The target, hydrogenase HoxE from Geobacteraceae: MIPHQDYKTEADRHDAMEQILRQHRHSPDALIEVLHFAQENYGYLPRELLGRLAEQLKLPPSLVYGVASFYHGFRLEPRGRHHCTVCTGTSCHIKGGTALLAELERRFGISCGETAPDGSFSLDSVRCLGVCDLAPLAVLDDDIISAETIDALADKVCQCLAEKSSTGKSP

The starting design, an 83-residue minibinder: GVEYLRDGEVLLSILVERILDENGEIVYRVQPKRMRNGRVVKQAPELIFDTEQEARDDVRATLNSKDFKAMMREFQMVARPVN

Here is the predicted structure of the unmutated complex.
Amino acid sequence: MIPHQDYKTEADRHDAMEQILRQHRHSPDALIEVLHFAQENYGYLPRELLGRLAEQLKLPPSLVYGVASFYHGFRLEPRGRHHCTVCTGTSCHIKGGTALLAELERRFGISCGETAPDGSFSLDSVRCLGVCDLAPLAVLDDDIISAETIDALADKVCQCLAEKSSTGKSP
Amino acid sequence: GVEYLRDGEVLLSILVERILDENGEIVYRVQPKRMRNGRVVKQAPELIFDTEQEARDDVRATLNSKDFKAMMREFQMVARPVN
């Protein structure tokens, strides 16, 4: 049985944004907190949303855009069809997470926070995945991927992505 | 526009650019860009203004804002004007 009632709608996302803005009384001082909430709510910060937030928080649009583009944690492009997240937090970051991120950037030709031009893949980093004791690791969509070396881990990510891309099987 | 540097490296670019829109009309673009190692690593969508003054007023308000000044201090960036 496929549950059809689990999907969030645009109206639900809009209502959530209206609620958070009311909670902060539309104060310009809430910019960073509102941006974080918006990203959790939408998965990234759409152009129209940034413009609307500038109006609703009474801030210059280039400020909102500048803050959103400068801080590492904000995503300005939609996630790719498949999304990989790497932990670079302090306790699991003994240069293993940073090295993995660099290797994936090299292999896919994108920088952290970017989505590939064809929309197939995106890459992010986070400070904690809740399973940092298993580092080095990555999460591709909902799958935790680990390996003994950075190269082997990157190979597994590429393999899993290729498998996901070919799920259509020959007819 | 303005570039912001730390130790000689440009980390953030906020420029006012004169461009042509799809109808051939002159408009002014502001597009903040995060920079690393000489490359754009993240860029905002374009802000388009009909006049240069509107674009420059928007950037000036940004540079004078509390959040922006706090960001500059936190990351120890210095400004370099770009024409």

The site on HoxE was a largely helical stretch running from P60 through S62, L63, Y65 and F70 into a loop carrying Y71 to L76, with D29 and R47 nearby. The binder met it with strands, loops and two helices. All structures and binding effects described here were computed, and none was measured.

The first candidate, M77->F, was predicted to bind more weakly than the start. The loop methionine had rested against target F70. Phenylalanine is also hydrophobic but may have been too rigid for that spot, although no reliable complex emerged to show it.

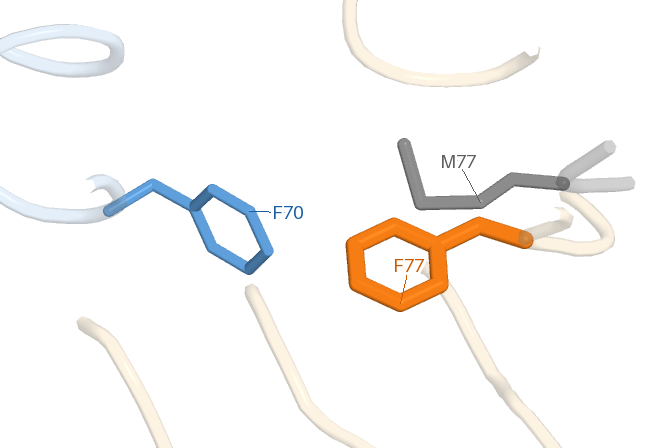
M77->F beside target F70, with the old side chain in gray, the new one in orange and target residues in blue. These views use one predicted model apiece and draw its polar contacts as dashes; only those that persist from model to model count as bonds in the text.

D58->N + A61->Q was expected to reduce affinity sharply. In the binder's first helix, D58 had hydrogen-bonded with target S62, while A61 lay against target P60. A weaker hydrogen-bond acceptor at 58 or crowding at 61 could have been responsible, but the substitutions came together and the binding mode was uncertain.

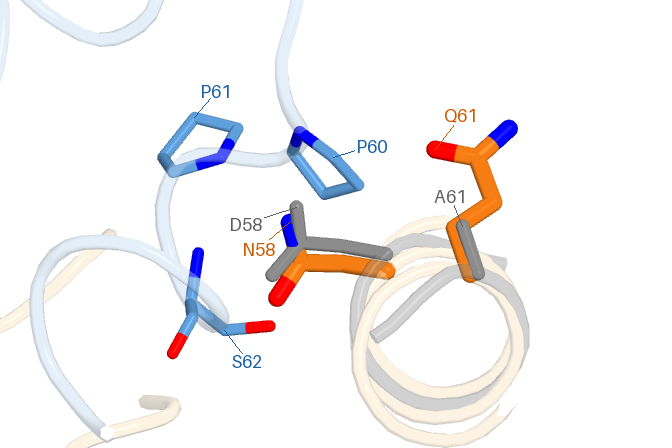
D58->N + A61->Q laid onto the earlier design's pose, near target P60, P61 and S62.

With V40->R + K42->T, both on one strand, predicted affinity stayed about the same, and the pair was not kept. K42 had touched target S69 and L76 and hydrogen-bonded to the backbone of target Y71 and F74. Threonine retained only S69, while R40 grazed target S111 and E114, where valine had made no steady contact. Either the lysine's bonds contributed little or the arginine offset their loss.

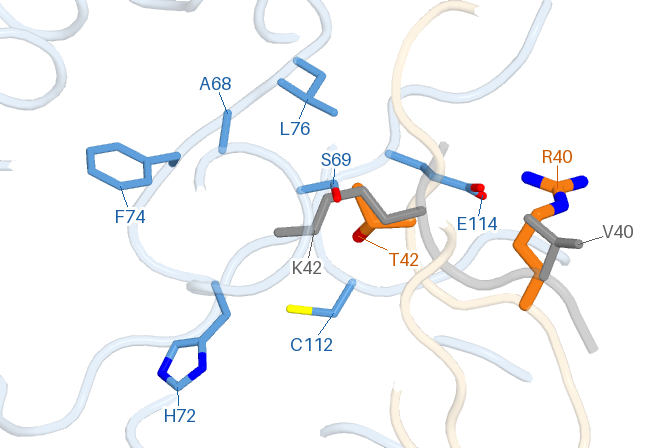
V40->R + K42->T with target S69, H72, F74, L76 and E114.

The L47->Y candidate was predicted to bind more weakly. From its strand, leucine had nestled among target P61, S62 and Y65. The variant could not be placed with confidence, so it is only an inference that this niche had no room for a larger ring with a polar tip.

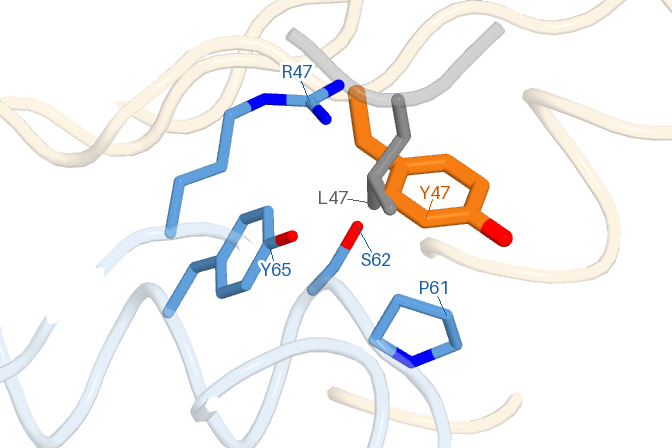
L47->Y among target R47, P61, S62 and Y65.

A44->I was expected to reduce affinity. This loop alanine had sat against the target's Y65, and a branched side chain may have been too bulky for so close an approach. The resulting geometry remained uncertain.

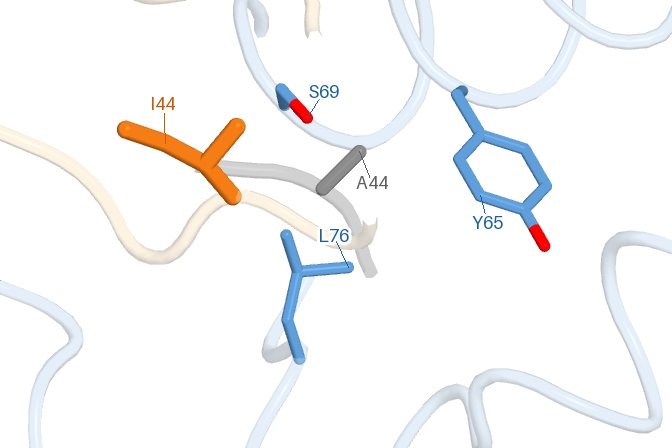
A44->I near target Y65, S69 and L76.

At the same position, A44->E was predicted to bind far more weakly, again without a dependable pose. Glutamate would bring both bulk and a charge that is costly to bury beside target Y65. Taken with the isoleucine result, this suggested a preference for a small, nonpolar residue.

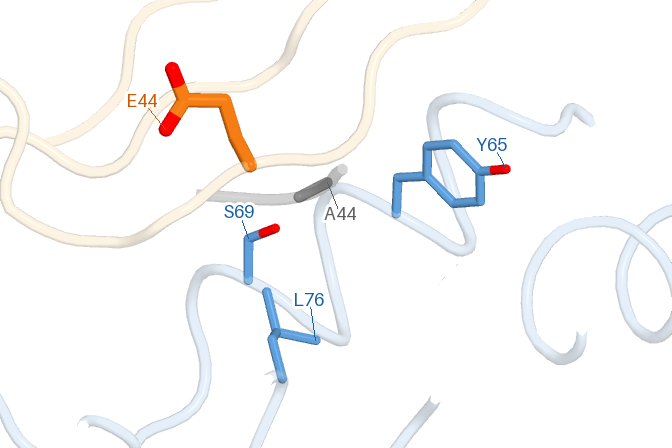
A44->E near target Y65, S69 and L76.

Weaker binding was predicted for F75->I, in the second helix. The phenylalanine had lain against both F70 and Y71 of the target. Isoleucine branches close to the backbone and may have suited the helix or this aromatic surface less well, though its contacts could not be established.

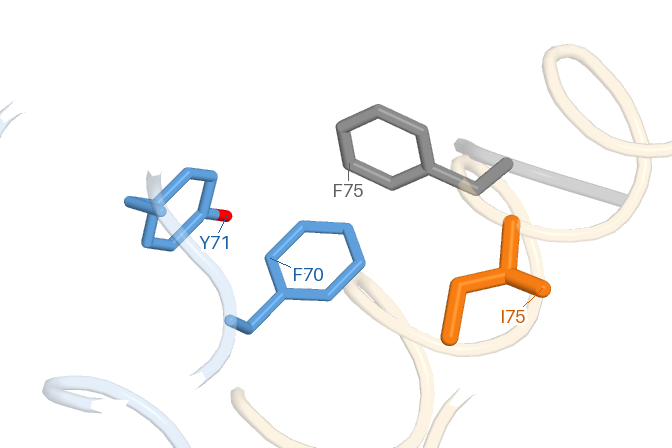
F75->I beside target F70 and Y71.

E46->Q + L47->M was expected to reduce affinity greatly. E46, in a loop, had bonded to target R47 through its backbone, which glutamine could also do, but the lost negative charge may have mattered near an arginine. Methionine may also have fitted target P61, S62 and Y65 less snugly than leucine. No convincing complex was obtained, and neither substitution was tried alone.

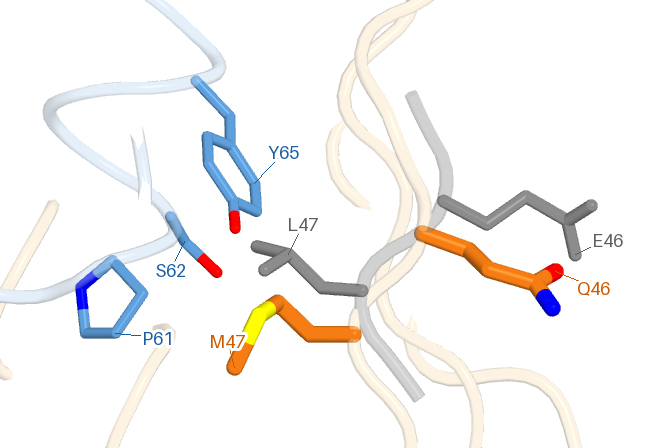
E46->Q + L47->M with target P61, S62 and Y65.

The candidate carrying T62->F was predicted to bind more weakly. This threonine in the first helix had both touched and hydrogen-bonded to target S62 and L63, the latter at its backbone. Trading a small hydroxyl-bearing side chain for a large ring plausibly disrupted that fit, although the new arrangement was unresolved.

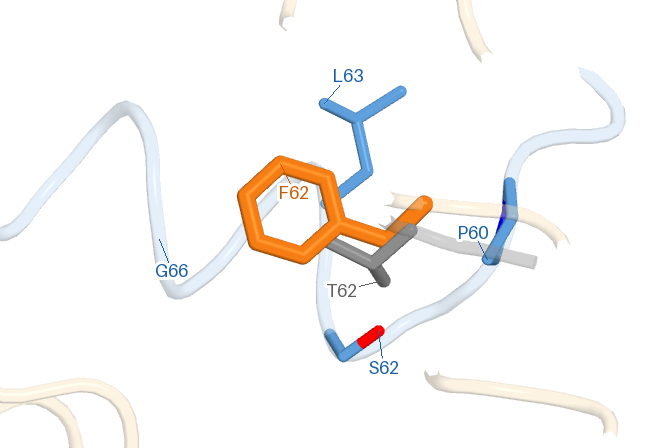
T62->F near target P60, S62, L63 and G66.

D67->N + M71->L, in the second helix, was expected to enhance affinity and replaced the start as the best design so far. M71 had contacted target F70 and Y71, whereas leucine met target V67 and Y71. Binder F68 also reached V67, while binder T62 and S65 lost packing against target S62 and L63, respectively. Position 67 only brushed the target before and after, but asparagine removed a negative charge near target D29. Either better hydrophobic packing or less repulsion could explain the gain.

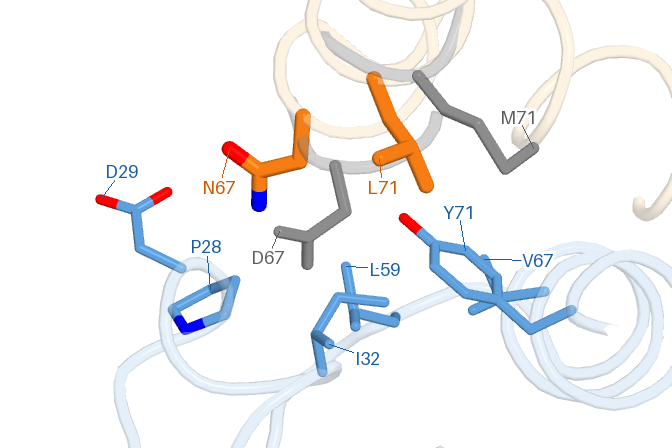
D67->N + M71->L with the old binder laid onto the new pose, near target P28, D29, L59, V67 and Y71.

On that background, F68->Y was predicted to bind more weakly. The phenylalanine in the second helix had touched target L63 and V67, and tyrosine kept only L63. Its hydroxyl was probably unwelcome on this nonpolar patch. New contacts elsewhere, including a hydrogen bond from binder E74 to target Y71, evidently did not compensate.

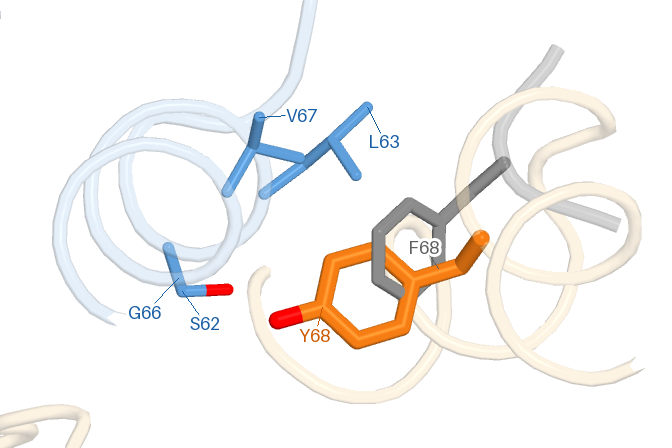
F68->Y beside target S62, L63, G66 and V67.

A large drop in affinity was expected from P32->F + D58->V. The loop proline had lain against target Y65 and G66, where a phenyl ring might crowd the helix, and valine could not reproduce the side-chain hydrogen bonding of D58 to target S62. No trustworthy pose was found. Both candidates that removed D58 fared badly, though each carried another substitution.

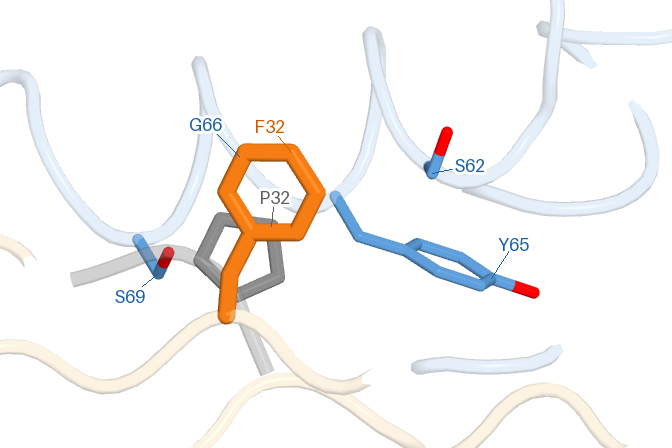
P32->F near target S62, Y65, G66 and S69.

F49->Y was predicted to bind more tightly and was carried forward. This strand position had made no steady contact with the target, and even tyrosine only skimmed target P61. Binder D58, however, now also packed against that proline. The hydroxyl may have helped settle the edge of the interface, but such light contact does not fully explain the gain.

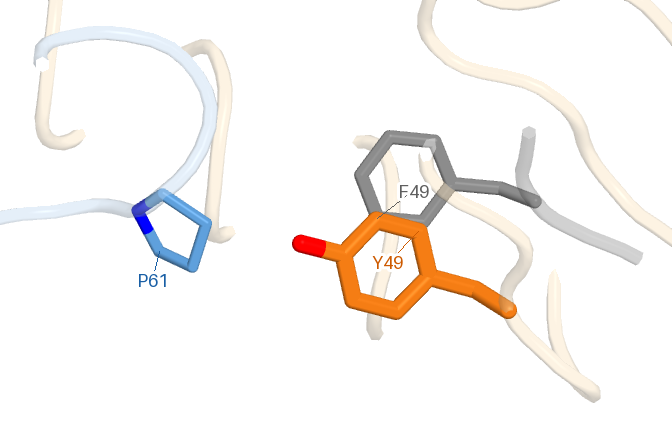
F49->Y beside target P61.

F68->M was expected to enhance affinity, giving a new best design so far. Methionine kept target L63 and let go of V67, so the gains appeared elsewhere. Binder K66 formed a salt bridge with target D29, binder N67 switched its hydrogen bond from D29 to the backbone of target P28, and binder K42 bonded to the backbone of target H72. Tyrosine at 68 had also lost V67, so that contact alone could not account for the outcomes. A flexible, nonpolar side chain may have let the helix seat better.

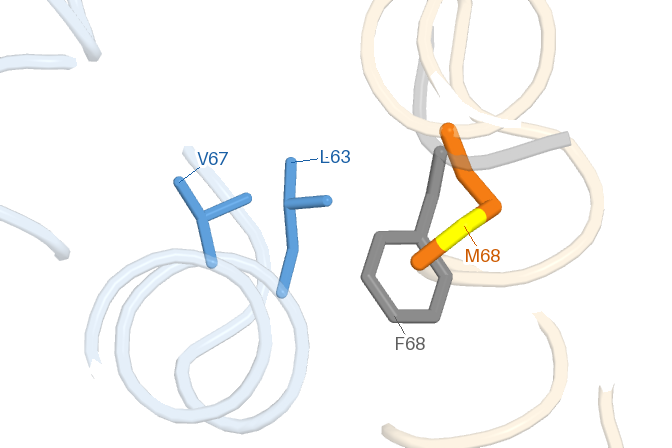
F68->M beside target L63 and V67.

The V30->Y candidate was predicted to bind more weakly. The strand valine had scarcely reached target S62, whereas tyrosine pressed against it and hydrogen-bonded to its backbone. Meanwhile binder L47 lost its contact with that serine, suggesting that the added bond came at the expense of a neighbour's fit.

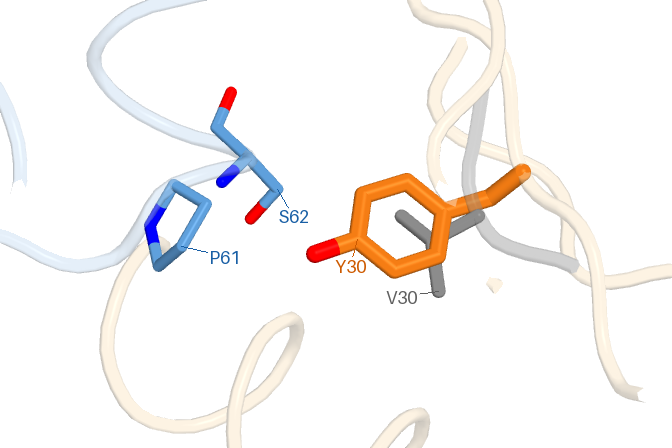
V30->Y near target P61 and S62.

F75->R left predicted affinity essentially unchanged and was not retained. Arginine still lay against target F70 but gave up target Y71. Its long chain and flat guanidinium group may have stood in for a ring better than isoleucine did, although the two were tried on different backgrounds.

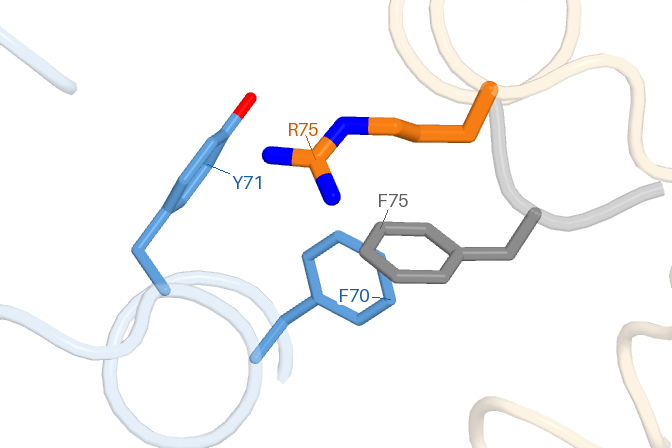
F75->R beside target F70 and Y71.

The best design overall carried F49->Y + D67->N + F68->M + M71->L and was predicted to bind far more tightly than the start, with a confidently modelled interface. Its sequence: GVEYLRDGEVLLSILVERILDENGEIVYRVQPKRMRNGRVVKQAPELIYDTEQEARDDVRATLNSKNMKALMREFQMVARPVN

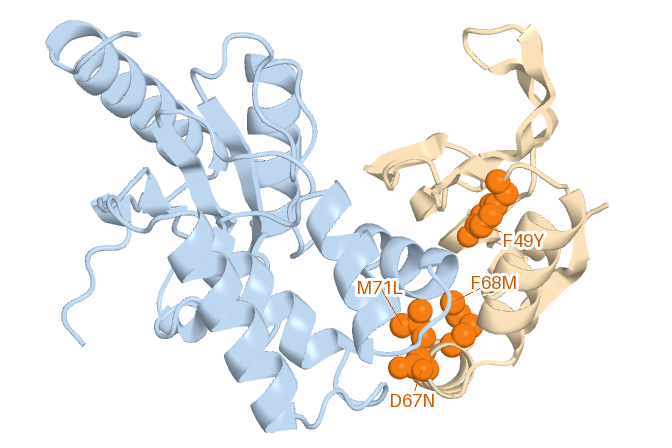
The whole final complex, with the target in pale blue, the binder in pale orange and side chains that differ from the start as orange spheres.

The predictions favor a binder that meets target P60 to Y65 with compact, closely fitting side chains. That means hydrogen-bonding D58 and T62 at target S62, leucine at 47 among target P61, S62 and Y65, and a small alanine at 44. Binder P32, E46 and A61 also look worth keeping, though they were changed only in pairs.

Along the second helix, the predictions favor flexible, nonpolar methionine at 68 against target L63, and neutral N67 together with L71, which in the final complex lay against target F70 and Y71. Target F70 was well served by methionine at 77 and by phenylalanine or arginine at 75. At the edges, tyrosine was preferred to phenylalanine at 49, and K66 paired with target D29. The changes to avoid are aromatic bulk at binder positions 30, 47, 62 and 77, a larger or charged residue at 44, tyrosine at 68, isoleucine at 75 and, probably, loss of the aspartate at 58.